# Shaping a nanobody interface on a bacterial HEPN domain

The target was a bacterial HEPN domain-containing protein, represented by a sequence that may be only one domain of it.

Target sequence: MGRHRGRPRQTELRRAVSAAYYAIFHVLAACGANLLVGTTRAHRSQPAWRQTYRSLEHRQAKNQCNIRQVMNRFPADIQAFGEQFVAMQVRRHEADYDPLATFSRSTVQQWIDETEKVIDLFQKTQRLDRCAFAVFVLFKLRR

The binder was a nanobody (VHH) of 112 residues, numbered here sequentially along the chain and not by an antibody scheme.

Starting design: EVQLVESGGGLVQAGGSLRLSCVASGISFSSKSNAWYRQPPGNERDWVATIIAKGYLYADSVKGRFTVSRDNAKNTLYLQMNSLEPEDTATYYCWDQRRQIWGQGTLVTVSS

Structure prediction before any mutation:
């Protein structure tokens, strides 16, 4: 192990924030791909699955999760997921691009723990609710 | 105008209990992620507990002693603090994640 025993470096803390954001991002992307294309490799188009998975966009997903009148219609655990997604995207942006930002170990651990909790709760929600949410964040409302 | 107002702080002896409340005015606690933080004298603000929908998370230092809860009908977030220690002395703040706002704080002093 490395030369940074004891206290994590700011570089390590910044990487942890980014990793937590990408964990929640990839859960959402996988949710969309699985529910719209299929979960098993033997019974799905792999190119369609990959295309759907890669269609999730950072800014659009954040914007959709901020539409309160729509988000309020989802179950509480999906609303919490959306709130955490937005918060972690902001935090990831600071970690990746703000050279003056500093992060404490305790705060980063809090954010990781919160993100893991919302992911767990999200994955236990009803499939139809996750499907509706995935469609909402992958595609702009066009009504 | 949107505000979070904490109450229930005060002076308590070690081993005692307090219940903190945070009432939202001008908003509903429609956010599904709310938290309590504390700022000990001369120190940075530290996380205490989070309620995420029906999930609960606690800092290691308060696990088993503190309980966070929310009453949506009363638009109020609570922190039940038991077995208080002098190290729990701090100004306690509530946080609403969706709106990214803080309350003004309530002081808790735990004497030995």

The site lay on the target's helices. One stretch contributed R68, N72, A76, D77, Q79, A80, E83 and Q84, and another contributed Q110, D113, E114, K117, V118 and L121, so that small hydrophobic patches sat among many charged and polar groups. All structures and binding outcomes described here were computed, not measured.

In the starting model, the binder's CDR1 hydrogen-bonded to target E83, CDR2 reached both stretches, and CDR3 lay near R68, E83 and Q84. Framework residues Y37 and W47 met target Q110. Each trial mutated the best design so far, called the working design, and was compared with it.

## CDR1 and the neighbouring loops

The first trial made the mutation K32->Y in CDR1. The lysine had rested against target A76, Q79 and A80, with its backbone hydrogen-bonded to E83. Variant K32->Y had a far lower predicted affinity than the working design. It could not be placed reliably on the target, perhaps because a rigid ring could not follow the helix surface as the flexible lysine had.

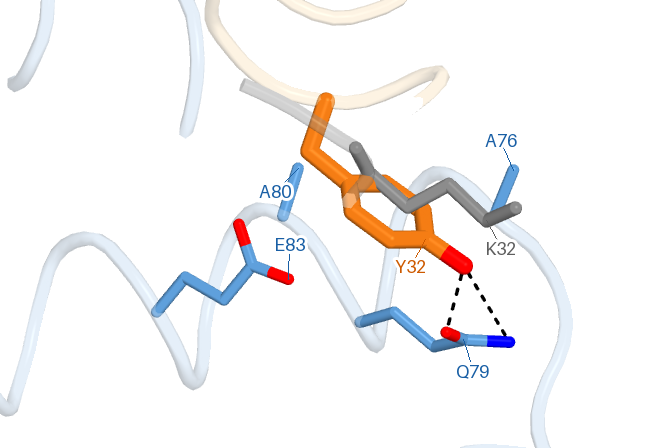
K32->Y beside target A76, Q79, A80 and E83, with the old side chain in gray, the new one in orange and target residues in blue. The close-ups each come from a single predicted structure, whose polar contacts are dashed; the discussion ignores those that don't recur across predictions.

The next trial tested I52->F in CDR2, where the isoleucine had touched target E114 and V118. In this variant, predicted recognition of the target was poorer. The phenylalanine kept both contacts and added K117, but binder S31 and K32 lost their hydrogen bonds to E83, and K32 drew away from A76. In this setting, the larger ring seemed to gain its contact at the expense of CDR1.

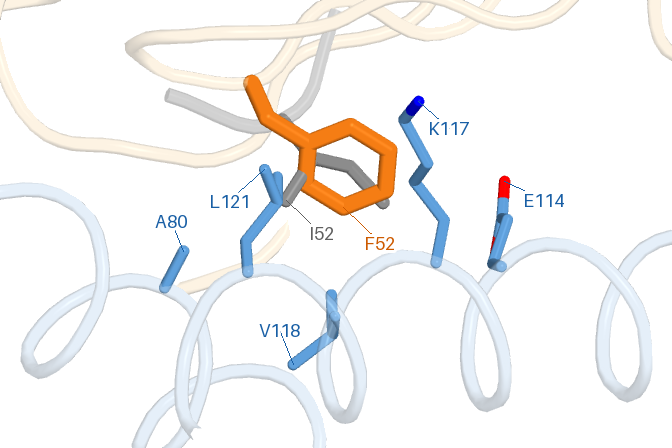
I52->F among target A80, E114, K117, V118 and L121.

S31->R replaced a CDR1 serine that had hydrogen-bonded to target E83. It made for a much worse predicted binder, with no dependable docked structure. Although arginine can pair with glutamate, it was probably too long to reproduce the serine's close-range bond.

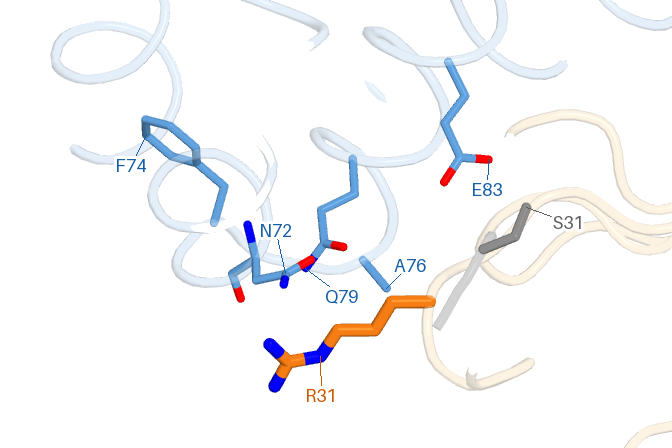
S31->R laid onto the earlier design's pose, near target N72, F74, A76, Q79 and E83.

Y56->L changed a CDR2 tyrosine that had no steady contact with the target. Computed affinity was far lower, and the position of the binder became uncertain. The contacts did not explain this, though the tyrosine may have influenced the shape of its loop.

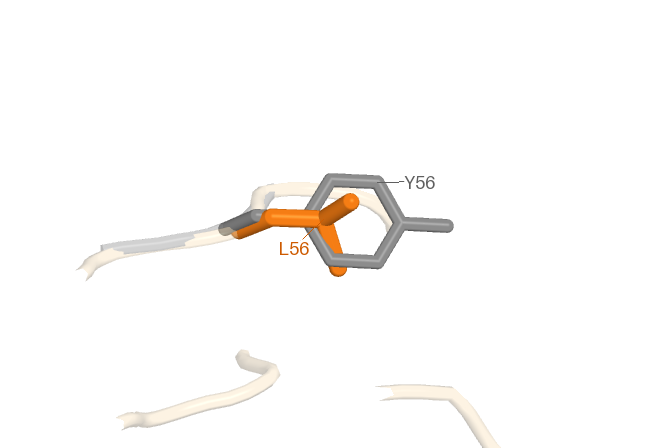
Y56->L laid onto the earlier design's pose, with no target residue close enough to be drawn.

In CDR3, Q97->K replaced a glutamine that had hydrogen-bonded to target Q84 and R91 and lain against A87. Modelled recognition was much poorer, and no convincing complex emerged. Glutamine both donates and accepts hydrogen bonds, whereas lysine only donates, and in this arrangement its charge may have been unwelcome near R91.

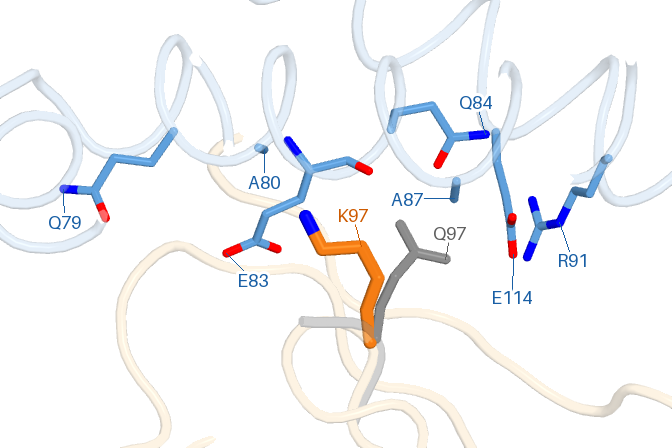
Q97->K laid onto the earlier design's pose, near target E83, Q84, A87, R91 and E114.

S33->K altered a CDR1 serine whose backbone had hydrogen-bonded to target E83. The result was a far worse predicted binder that found no well-defined position. A backbone bond requires close approach, which a long side chain may have obstructed despite the acidic surroundings. The starting sequence therefore remained the working design.

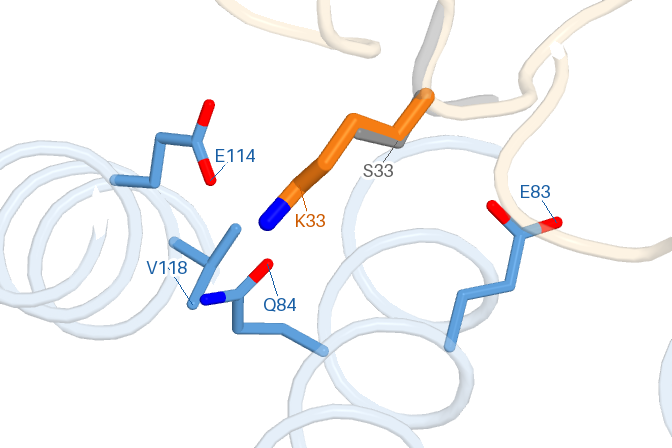
S33->K laid onto the earlier design's pose, near target E83, Q84, E114 and V118.

## CDR2 beside A76 and D77

K54->S shortened a CDR2 lysine that had only grazed target D77. Variant K54->S had a higher predicted affinity and became the working design. The serine hydrogen-bonded to D77 through both its side chain and its backbone, while binder R98 lost its bond to N72 and R99 no longer sat near the like charge of target R68. A short polar group apparently engaged the aspartate better than a mobile, opposite charge had, and reduced repulsion in CDR3 may also have helped.

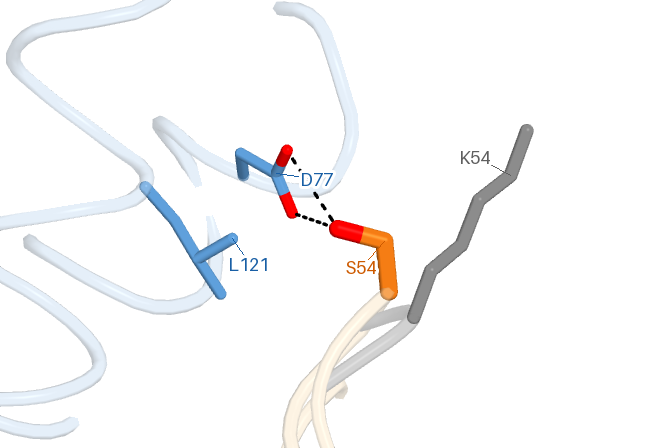
K54->S with target D77 and L121.

A53->Q enlarged the adjacent alanine, which had fitted against target A76 and D77. In this variant, predicted recognition was far poorer, and the docking was unreliable. The methyl group probably occupied a gap too narrow for glutamine.

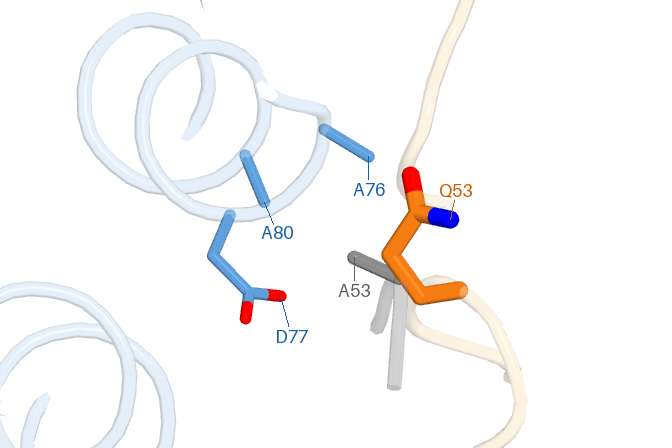
A53->Q beside target A76, D77 and A80.

## CDR2 and CDR3 across the two helical stretches

One trial combined T50->E, L57->P and R98->Y. In CDR2, T50 had touched and hydrogen-bonded to target E114, and L57 had lain across D113, E114 and K117. In CDR3, R98 had contacted E83 and the like-charged R68. Together the mutations made for a much worse predicted binder, with no trustworthy placement. A glutamate facing E114, a proline constraining the backbone and the loss of a positive charge near E83 were all plausible causes, but the trial could not separate them.

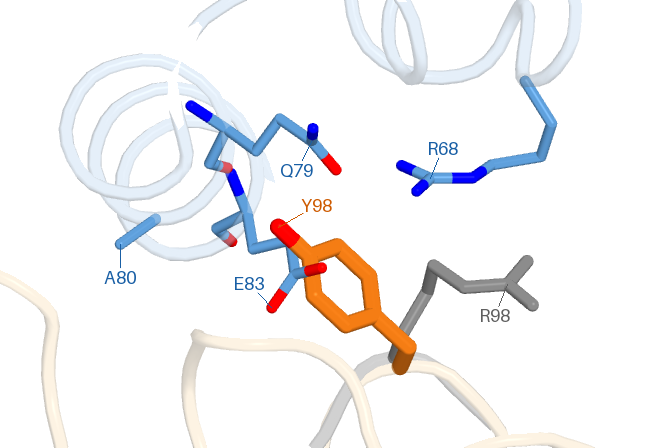
R98->Y laid onto the earlier design's pose, near target R68, Q79, A80 and E83.

L57->V was then tested alone, trimming the leucine that had covered target D113, E114 and K117. Its computed affinity was far higher, and it was carried forward alongside K54->S. Valine touched the same target residues, while binder R98 ceased to press against R68. The contacts alone did not account for so large a gain, but a more compact side chain may have let CDR2 settle better against the helix.

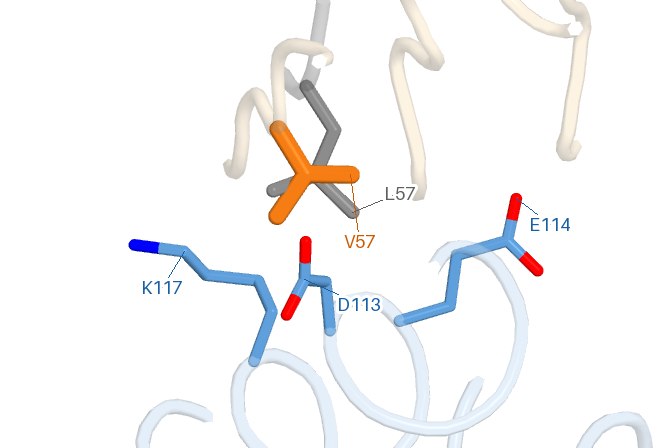
L57->V against target D113, E114 and K117.

G55->F placed a ring on a CDR2 glycine that had made only marginal contact with target K117 and L121. Modelled recognition was much poorer, and the complex was no longer well defined. Although L121 offered a hydrophobic partner, the loop may have needed glycine's small size or its unusual backbone freedom.

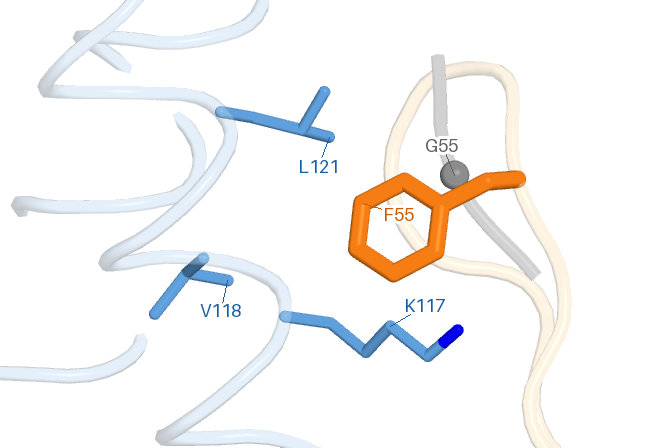
G55->F near target K117, V118 and L121.

Q97->K was tried again in the updated working design, where the glutamine now only brushed target Q84, A87 and R91. It made for a far worse predicted binder. This time the complex could be modelled, but the lysine merely skimmed Q84. Its charge had found no partner in this arrangement, which may have contributed to the loss.

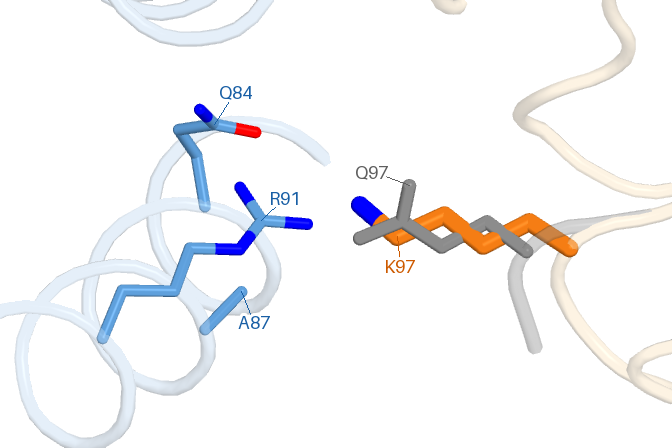
Q97->K near target Q84, A87 and R91.

Another trial joined G55->V, Q97->I and R98->K. G55 had been in faint contact with target K117 and L121, and Q97 with Q84, A87 and R91, while R98 by now formed a salt bridge with E83. The variant's predicted affinity was lower, and it docked in a different way. V55 met target A23 and H26, and I97 lightly touched A16, Q109 and I112. K98 formed salt bridges with D113 and E116, leaned on I112 and made a backbone hydrogen bond to Q109. These new contacts apparently did not make up for the arrangement they replaced, and no single mutation could be held responsible.

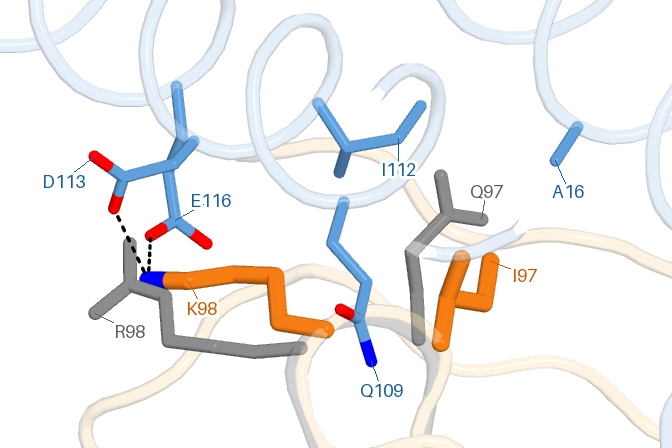
R98->K and Q97->I, with the old binder laid onto the new pose, near target A16, Q109, I112, D113 and E116.

## The surface around E114 and its approaches

V57->I lengthened the valine that lay on target D113, E114 and K117. In this variant, predicted recognition was poorer, although the contact partners were unchanged. Isoleucine shares valine's branching near the backbone, so this result and the earlier one with leucine suggested that the position favored the smaller volume.

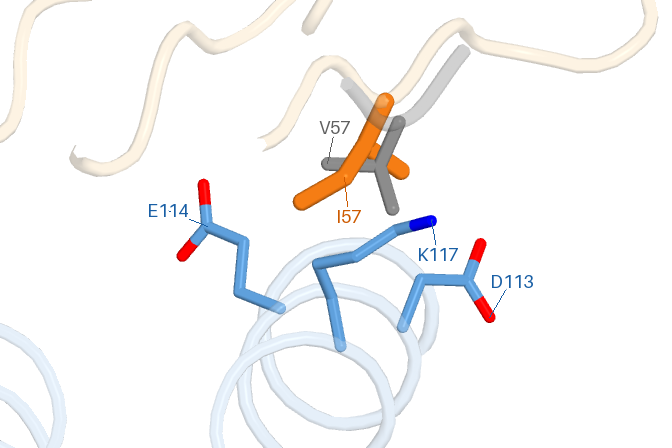
V57->I against target D113, E114 and K117.

I52->F, Y56->E and Q97->K were next introduced together. At this stage I52 rested only on target V118, Y56 just reached K117, and Q97 remained loosely beside Q84, A87 and R91. The combination made for a better predicted binder and became the working design. F52 spread across A80, E114, K117, V118 and L121, K97 formed a salt bridge with E114, and E56 made only slight contact with K117. Binder A53 eased away from A76 and D77, while framework D60 came near the like charge of target D113.

Broader hydrophobic contact and a partner for the lysine plausibly outweighed these costs. However, I52->F and Q97->K had each been unfavorable alone in earlier designs, and Y56->E was never isolated, so the gain could be assigned only to the set in this background.

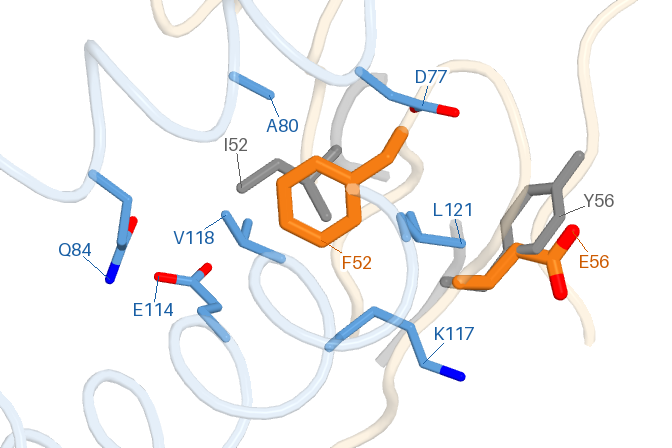
I52->F and Y56->E among target D77, A80, Q84, E114, K117, V118 and L121.

A53->K replaced the alanine, which now only grazed target A76 and D77. Variant A53->K had a far lower computed affinity and no reliable bound position. The prospect of pairing with D77 did not rescue it, and, as with glutamine, lack of room was the likely reason.

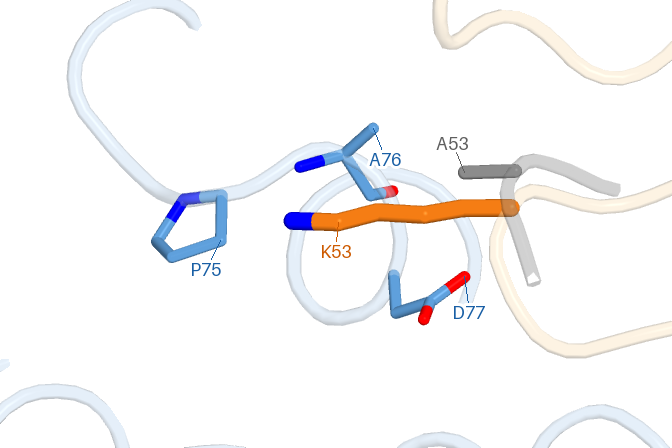
A53->K laid onto the earlier design's pose, near target P75, A76 and D77.

F52->E, E56->P and R98->K were also tested as a group. F52 had covered the patch around target V118, E56 had lightly met K117, and R98, though near R68, had formed a hydrogen bond to Q79 and a salt bridge with E83. Predicted recognition was much poorer, and the binder could not be docked with confidence. Placing a carboxylate on hydrophobic residues beside E114, stiffening CDR2 and removing arginine's broad hydrogen-bonding group could each have contributed.

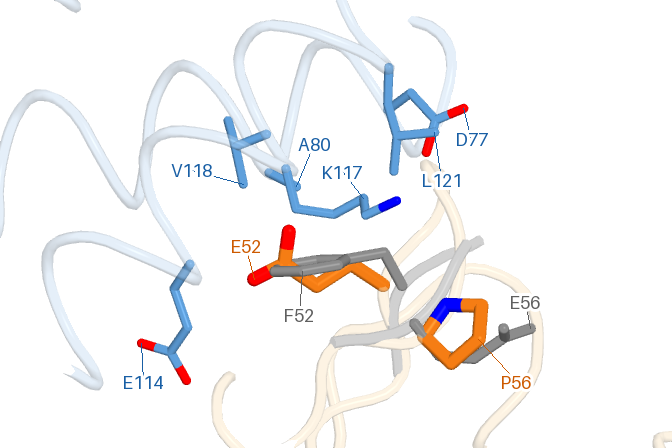
F52->E and E56->P laid onto the earlier design's pose, near target D77, A80, E114, K117, V118 and L121.

## The resulting interface

The best design overall carried I52->F, K54->S, Y56->E, L57->V and Q97->K. It was predicted to bind far better than the starting design, and its interface was modelled with confidence.

Final design: EVQLVESGGGLVQAGGSLRLSCVASGISFSSKSNAWYRQPPGNERDWVATIFASGEVYADSVKGRFTVSRDNAKNTLYLQMNSLEPEDTATYYCWDKRRQIWGQGTLVTVSS

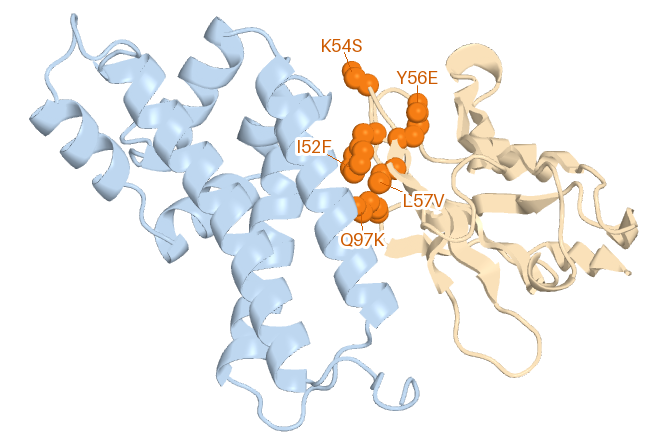
The final complex, with the target in pale blue, the binder in pale orange and the side chains that differ from the start as orange spheres.

The predictions favored an interface centred on the binder's CDR2. A short polar serine at 54 suited target D77, a compact valine at 57 suited the surface of D113, E114 and K117, and T50 supplied a hydroxyl to E114. Phenylalanine at 52 covered the patch formed by A80, V118 and L121, and lysine at 97 paired with E114, but these were favored only in combination, together with E56. On the flanks, binder R98 engaged Q79 and E83, while Y37 and W47, which were never varied, held Q110.

The predictions disfavored larger side chains at binder positions 53, 55 and 57. They also disfavored the bulky replacements tried at 31 to 33 in the starting design, although CDR1 was not among the main contacts of the final model. Prolines in CDR2 and acids at 50 or 52 appeared only in unfavorable combinations and remained suspect. Above all, an acidic neighbour on the target was not reason enough to add lysine or arginine: the models favored a side chain that fitted the available space and actually reached its partner.